# Editing a minibinder against a Gloeothece cyclase/dehydrase

A loop tryptophan, the only aromatic residue at the site, marked the patch of the Gloeothece cyclase/dehydrase that faced this 77-residue minibinder. Leucines, prolines and a methionine shared the patch with glutamines and a lysine. All structures and binding effects described here were predicted by computation, not measured in a laboratory.

Target sequence: MLINLTSRIPFPRPLVYATFRDCLVDLVPYIPSVKNIEIKSRQNKPDHIESINEWRGKGEIPGLLKPWIKEDLLTWTEYNIWKEGTFSLEWRIQTHAFTEAVQWAGINHFIDKEGTTLIESQGQLKIDPKGLKNIPPLMRSQAAQVAEKYLAKQVEPNLSLMSEGVRQYLSKQTRQ

Starting binder: DGEKKKKEFLASIKVNKKEIEKDLEEVDDDDDDKEFLQNLADLADIFTEHAAGADADDIDELIDDFDFVLKVYKEFQ

In silico complex, binder last:
């Protein structure tokens, strides 16, 4: 599944970029689909910042998948590479359920548009049925389709929700 | 004997598919249970096709694998 999303935030690009990078936990109240975000690490490198965030989502596990995953496995790990020189974010999501089967990664570009910010997100979600080794062979294709639809539904709106959260957060900080 | 197991397995899949389709008639189009039940019905069709073409040596594995489908369905009921 290809992911192509855009969002616009009426604030300067350096401020928007730093808010996504540095204030992620403060954005959680604006994102109703997310229960918790924990910053596991942040490492400053010469030309980029690496961060690892753990996300805890809300929702029910699809019935077809319930025998192989638990509700407390509605978490995923986000691996981020922030390159301020190009105002870009390379991201990769590692699900805790079906970890080897799920490939979910992309890049966000932060673009200056006359003092506002346009975010273009390009990524791919891929679930390999062969990686579902605990599931009977003839069920793997259906299980992969159900898992892909579930993951897309849980996480795909996050750019729009986070962008609105950033807009509200920055408005509050500037005493709109 | 393999042929007899195959015939009995195909009949069992058909019975279970009919039960799943009966439950499908009772759910609304926008209910999450509809997609779940449709997935089980599709799996019943997949197992029927593979069982019909299977050699006698492969039937036991198909029976065991379909038991997972039935366990998932039983928890729904």
């Amino acid at each position: 599944m290809l992911i192509n999303l855009t969002s616009r935030i009426p604030f300067p690009r350096p401020l928007v970029y730093a808010t996504f990078r540095d204030c992620l936990v403060d954005l959680v109240p604006y994102i109703p689909s997310v229960k918790n975000i924990e910053i596991k690490s942040r490492q400053n490198k010469p030309d980029h910042i690496e961060s690892i965030n753990e996300w805890r989502g809300k929702g029910e596990i699809p019935g077809l998948l319930k025998p192989w995953i638990k509700e407390d496995l509605l978490t995923w790990t986000e691996y981020n590479i922030w390159k301020e020189g190009t105002f870009s974010l390379e991201w990769r999501i590692q699900t805790h359920a079906f970890t080897e089967a799920v490939q979910w990664a992309g890049i966000n570009h932060f673009i200056d548009k006359e003092g506002t910010t346009l975010i273009e997100s390009q990524g791919q979600l891929k679930i390999d049925p062969k990686g579902l080794k605990n599931i009977p062979p003839l069920m793997r294709s259906q299980a992969a389709q159900v898992a892909e639809k579930y993951l897309a539904k849980q996480v795909e709106p996050n750019l729009s929700l986070m962008s609105e959260g950033v807009r509200q957060y920055l408005s509050k900080q500037t005493r709109q | 004997d393999g042929e007899k197991k195959k015939k009995e397995f195909l009949a069992s899949i058909k019975v279970n598919k009919k039960e799943i389709e009966k439950d499908l008639e009772e759910v609304d189009d926008d209910d999450d249970d509809k997609e779940f039940l449709q997935n089980l019905a599709d799996l019943a069709d997949i197992f029927t096709e593979h069982a019909a073409g299977a050699d006698a040596d492969d039937i036991d594995e198909l029976i065991d694998d379909f038991d997972f489908v039935l366990k998932v369905y039983k928890e729904f009921q």

The binder met the target through its helices 2 and 3. Each round edited the reference, meaning the best binder so far, and was judged against it. Edits were carried forward only when their variant became the reference.

## Round 1: p.Phe36Trp

Binder Phe36, on helix 2, lay against target Gly63 and Leu64. With p.Phe36Trp, the binder was predicted to bind far less avidly. No reliable binding arrangement emerged, perhaps because the larger indole could not fit so near the target's backbone.

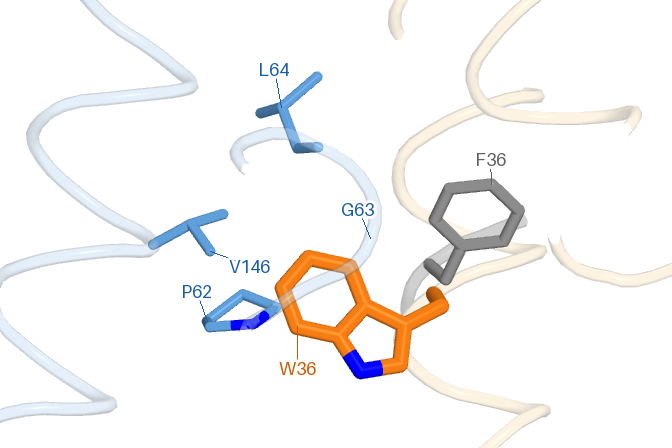
The p.Phe36Trp edit near target Gly63 and Leu64, with the old side chain gray, the new one orange and target residues blue. The close-ups each come from a single predicted structure, whose polar contacts are dashed; the discussion ignores those that don't recur across predictions.

## Round 2: p.Asn39His + p.Leu43Ile + p.Phe68Tyr

On helix 2, binder Asn39 grazed target Leu64, Gln142 and Val146, while binder Leu43 met target Met139 and Gln142. On helix 3, binder Phe68 rested on target Trp68 and Pro136. Predicted binding was enhanced by the three edits, and this variant became the reference.

The new histidine hydrogen-bonded to target Gln142 and leaned on Val146, while the tyrosine added a hydrogen bond to target Trp68. The isoleucine kept leucine's partners, though binder Phe47 lost target Met139. The added polar bonds may have helped, but no edit could be credited individually.

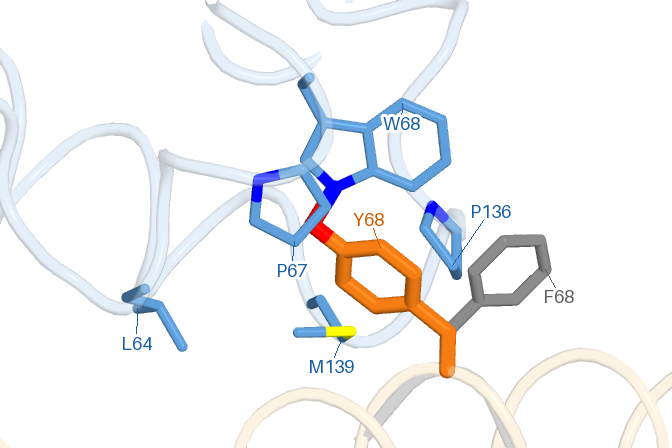
The p.Phe68Tyr edit beside target Trp68 and Pro136.

## Round 3: p.Glu35Lys + p.Phe47Gln

On helix 2, binder Glu35 formed a salt bridge with target Lys149, and binder Phe47 contacted target Leu138. Once the binder acquired both edits, the complex was expected to be far less stable, and it could not be modelled with confidence. Facing lysine with lysine, giving up a nonpolar ring, or both could have been responsible.

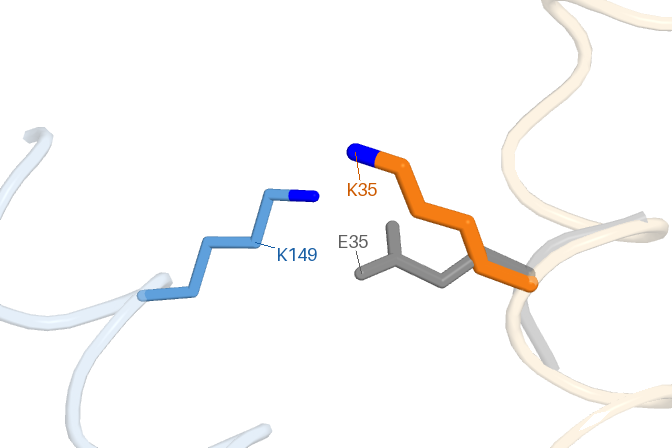
The p.Glu35Lys edit near target Lys149, with the variant overlaid on the earlier pose.

## Round 4: p.His39Ser + p.Val69Met

Binder His39 engaged target Gln142 and Val146, and binder Val69, on helix 3, touched target Met139. The variant's modelled grip was about as tight as before, so the reference stayed. Methionine preserved valine's contact, whereas serine lost the hydrogen bond and only skimmed the target. That bond therefore seemed dispensable, unless the methionine compensated.

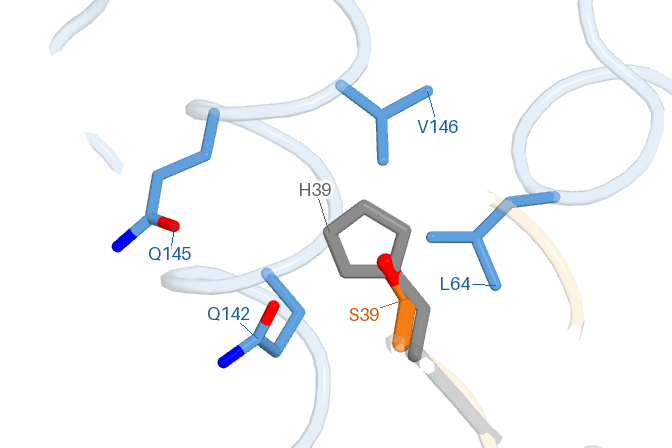
The p.His39Ser edit near target Gln142 and Val146.

## Round 5: p.Ile46Tyr + p.Tyr68Met

Binder Ile46, on helix 2, sat against target Leu138, and binder Tyr68 against target Trp68 and Pro136. With both edits applied, computed binding was greatly reduced, leaving no trustworthy placement. Crowding at position 46 and loss of the ring at 68 were both plausible causes.

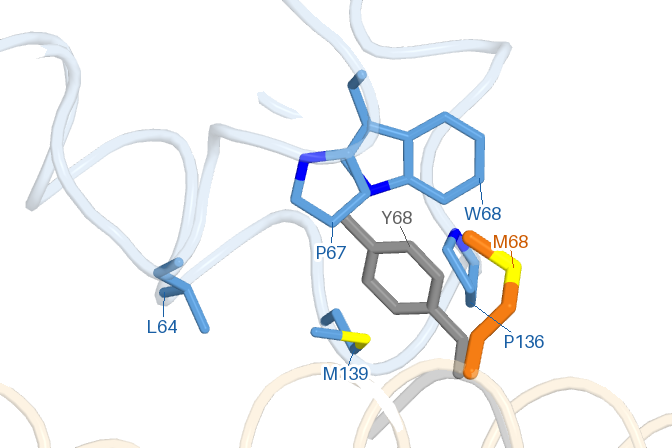
The p.Tyr68Met edit near target Trp68 and Pro136, with the variant overlaid on the earlier pose.

## Round 6: p.Glu35Arg + p.Leu40Phe + p.Asp65Glu

Binder Glu35 paired with target Lys149, binder Leu40 on helix 2 brushed target Leu64, and binder Asp65 on helix 3 met target Pro136. Relative to the reference, the edits were predicted to disfavor complex formation strongly. The binder's position became uncertain. Charge reversal was again a suspect, although either of the other enlarged side chains might have clashed.

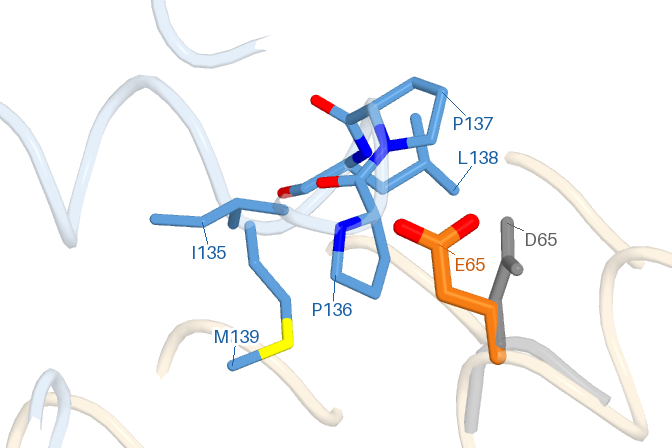
The p.Asp65Glu edit near target Pro136 and Pro137, with the variant overlaid on the earlier pose.

## Round 7: p.Asp31Glu + p.Phe36Leu

Binder Asp31, on helix 2, had no lasting target contact, while binder Phe36 still lay on target Gly63 and Leu64. With these edits, the binder was predicted to bind more avidly, and it became the reference.

Leucine kept both partners and glutamate found none, so the contacts did not explain the gain. Together with round 1, the result suggested limited room at position 36, but a contribution from position 31 remained possible.

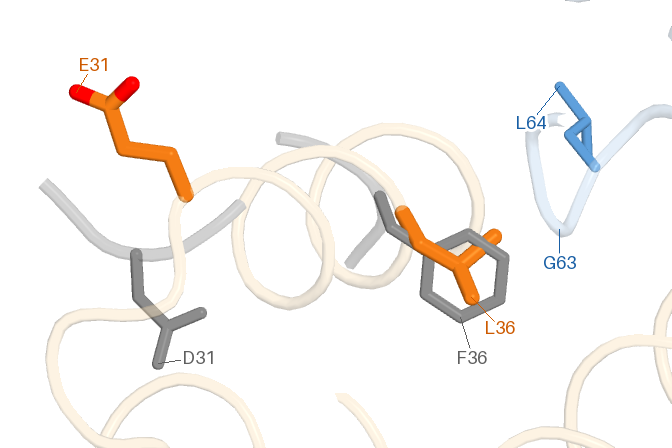
The p.Asp31Glu + p.Phe36Leu edits, with target Gly63 and Leu64.

## Round 8: p.Ile43Tyr + p.Tyr68Trp

In this reference, binder Ile43 touched target Leu64, Met139 and Gln142. Binder Tyr68 rested on target Trp68 and Pro136, now without its hydrogen bond. The variant's predicted grip was far looser than before.

Yet the new tyrosine hydrogen-bonded to the backbone of target Met139, and the tryptophan additionally reached target Pro67 and Met139. These gains did not account for the outcome; fitting in the bulkier rings may have cost more than they returned.

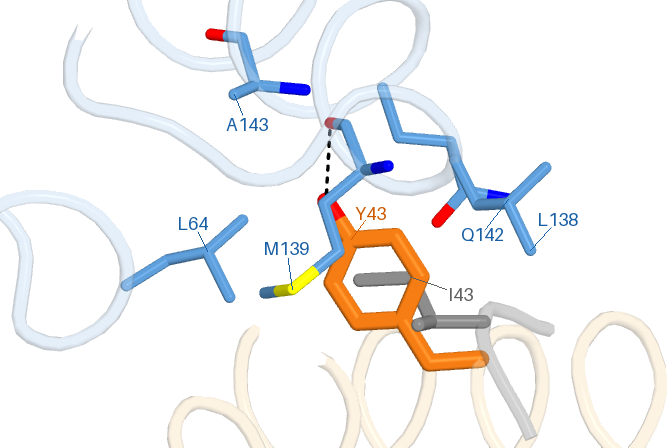
The p.Ile43Tyr edit among target Leu64, Met139 and Gln142.

## Round 9: p.Ile43Met + p.His50Trp + p.Val72Trp

Binder Ile43 met target Leu64, Met139 and Gln142, binder His50 on helix 2 met target Leu138, and binder Val72 on helix 3 met target Leu64 and Pro67. Computed binding was sharply diminished by the edits, and no convincing complex resulted. Two added tryptophans could have overfilled the interface, though the methionine could not be cleared.

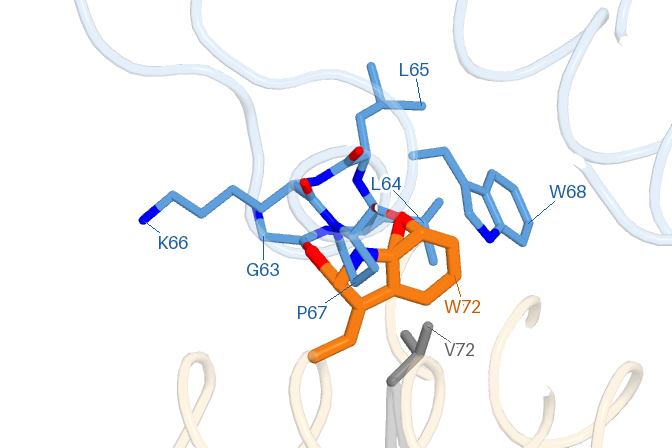
The p.Val72Trp edit near target Leu64, Pro67 and Trp68.

## Round 10: p.His39Asp + p.Asp58Glu

Binder His39 hydrogen-bonded to target Gln142 and touched Val146, while binder Asp58, on helix 3, lacked a consistent target partner. With both edits, the complex was expected to be about as stable as before, and the reference stayed. Aspartate kept the hydrogen bond and rested against target Gln142 instead of Val146. As in round 4, position 39 appeared tolerant of different polar residues.

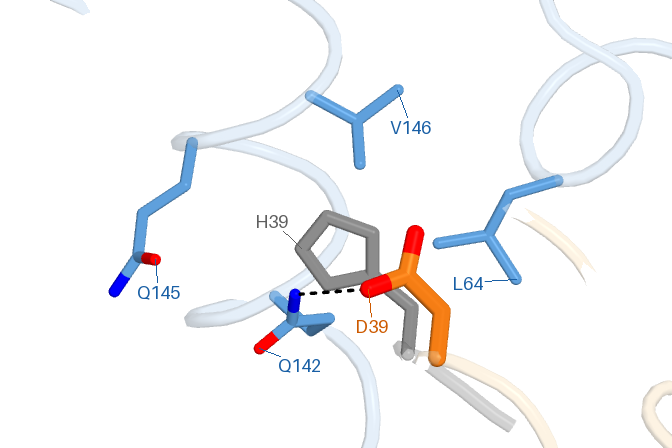
The p.His39Asp edit near target Gln142 and Val146.

## Round 11: p.Ile46Trp + p.Val72Met

Binder Ile46 contacted target Leu138, and binder Val72 contacted target Leu64 and Pro67. The variant's computed grip was much looser, with no dependable pose. A large aromatic at position 46 had again accompanied a steep loss, suggesting crowding, but neither round isolated it.

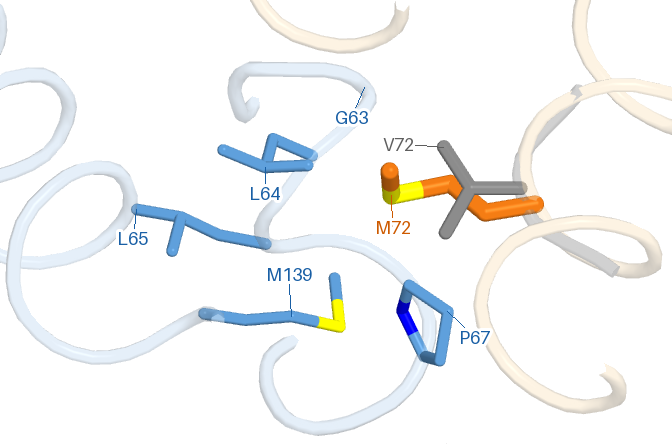
The p.Val72Met edit near target Leu64 and Pro67, with the variant overlaid on the earlier pose.

## Round 12: p.Asp65Ile

Binder Asp65 lay against Pro136 in a target loop. With p.Asp65Ile applied, predicted binding was greatly reduced, and the binder could not be placed reliably. Touching a nonpolar proline evidently did not make a hydrophobic replacement suitable. Aspartate's compact shape or its charge may have mattered.

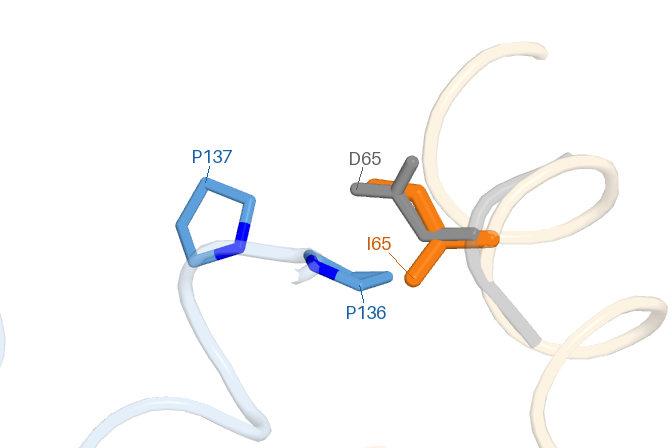
The p.Asp65Ile edit near target Pro136 and Pro137, with the variant overlaid on the earlier pose.

## Round 13: p.Asp65Asn + p.Val72Arg

Binder Asp65 touched target Pro136, and binder Val72 touched target Leu64 and Pro67. Relative to the reference, the pair seemed to disfavor complex formation in the model.

The asparagine only grazed target Pro137. The arginine lay along target Pro67 and Trp68, hydrogen-bonding to the proline's backbone. Binder Tyr73 met target Leu64 and bonded to its backbone, and binder Val69 reached target Pro136. However, binder Tyr68 lost that proline, and binder His39 lost its bond to target Gln142. The interface had apparently shifted into a less favorable fit.

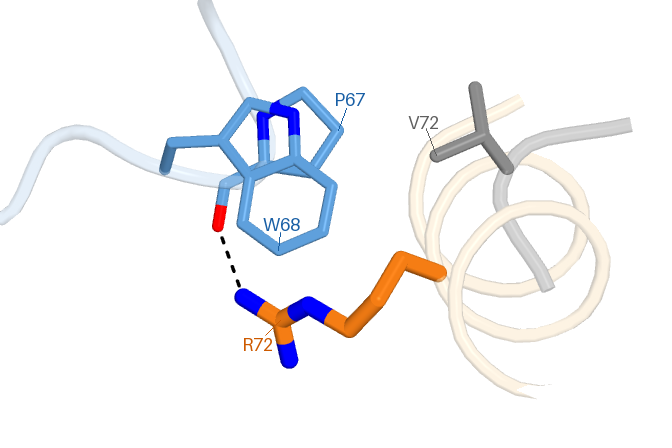
The p.Val72Arg edit near target Pro67 and Trp68, with the old binder overlaid on the new pose.

## Round 14: p.Asp42Asn + p.Leu62Tyr

Binder Asp42, on helix 2, scarcely reached target Gln142, and binder Leu62, on helix 3, just brushed target Leu138. With these edits, the binder was expected to bind more avidly, and it became the reference.

The asparagine settled against target Gln142 with a hydrogen bond, and the tyrosine packed against target Leu138. An amide can both donate and accept hydrogen bonds, while tyrosine reaches farther than leucine, so either edit or both could have helped.

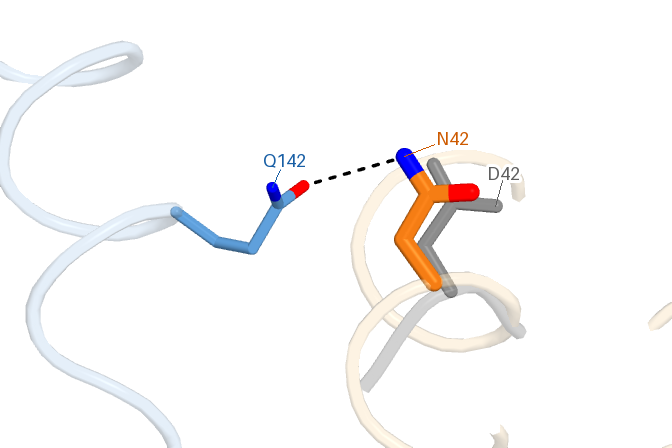
The p.Asp42Asn edit beside target Gln142.

## Round 15: p.Glu19Lys + p.Ile46Thr

Binder Glu19, on helix 1, made no persistent target contact, while binder Ile46 rested on target Leu138. Predicted binding was essentially unaffected by the edits, and the reference stayed. Threonine retained the contact, probably because it shares isoleucine's compact, branched shape.

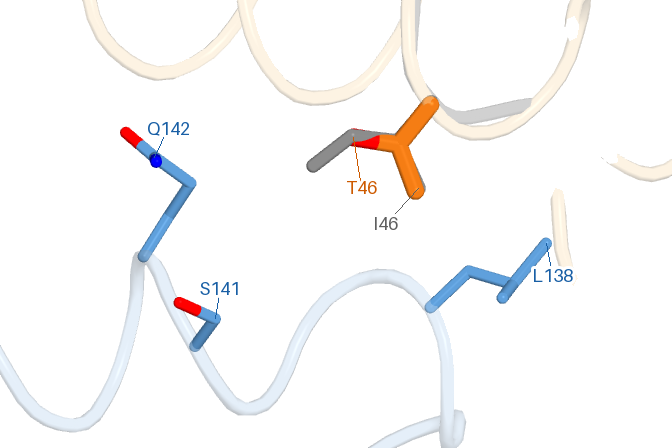
The p.Ile46Thr edit near target Leu138, Ser141 and Gln142.

## Round 16: p.Val72Ile

Binder Val72 sat on target Leu64 and Pro67. Once the binder acquired p.Val72Ile, the complex was predicted to be more stable, and this variant became the reference.

Isoleucine kept both partners and reached target Trp68, while binder Tyr68 gained target Pro67 and Met139. One extra carbon likely filled spare room while preserving valine's branching.

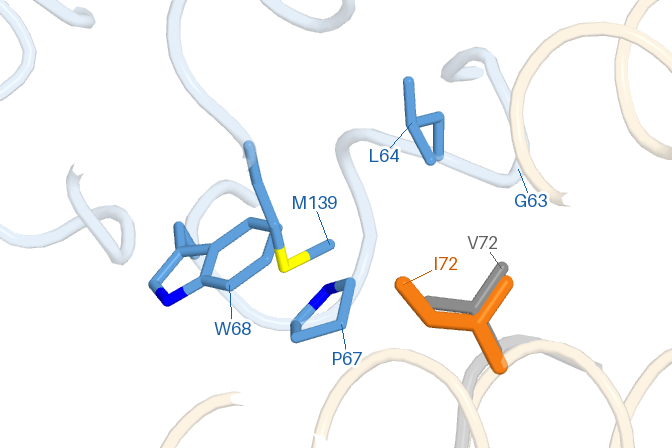
The p.Val72Ile edit among target Leu64, Pro67 and Trp68.

## The resulting binder

The round 16 variant was the best overall, with far better predicted binding than the start and a confidently modelled interface. It carried p.Asp31Glu + p.Phe36Leu + p.Asn39His + p.Asp42Asn + p.Leu43Ile + p.Leu62Tyr + p.Phe68Tyr + p.Val72Ile.

Final binder: DGEKKKKEFLASIKVNKKEIEKDLEEVDDDEDDKELLQHLANIADIFTEHAAGADADDIDEYIDDFDYVLKIYKEFQ

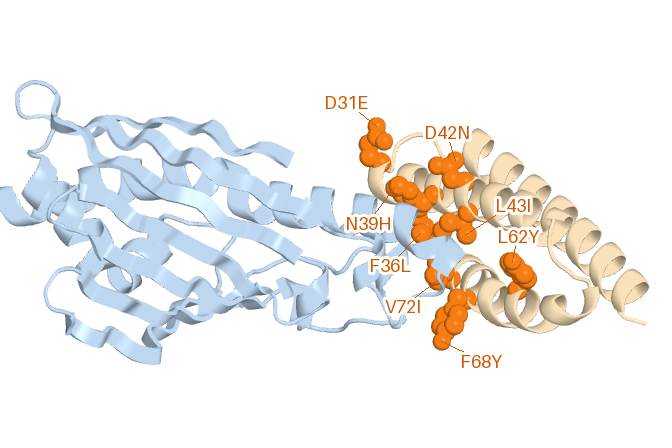
The whole final complex, with the target pale blue, the binder pale orange and side chains that differ from the start as orange spheres.

## What this target wanted

The predictions favored medium-sized nonpolar side chains around target Leu64, supplied by binder Leu36, Ile43 and Ile72. Binder Tyr68 laid a ring against target Trp68 and its neighboring prolines, and binder Val69 covered target Met139. Around target Leu138, they favored binder Phe47, His50 and Tyr62, with compact isoleucine or threonine at position 46.

Among polar residues, the favored binder kept Glu35 opposite target Lys149, Asp65 beside target Pro136, and Asn42 bonded to target Gln142. Binder position 39 accepted histidine, serine or aspartate.

The clearest things to avoid were tryptophan at binder position 36 and isoleucine at 65, each tested alone. Combined edits also cautioned against positive charge at 35, large aromatics at 43 or 46, methionine or tryptophan at 68, and long or bulky residues at 72. Overall, the predictions favored close fit over added bulk.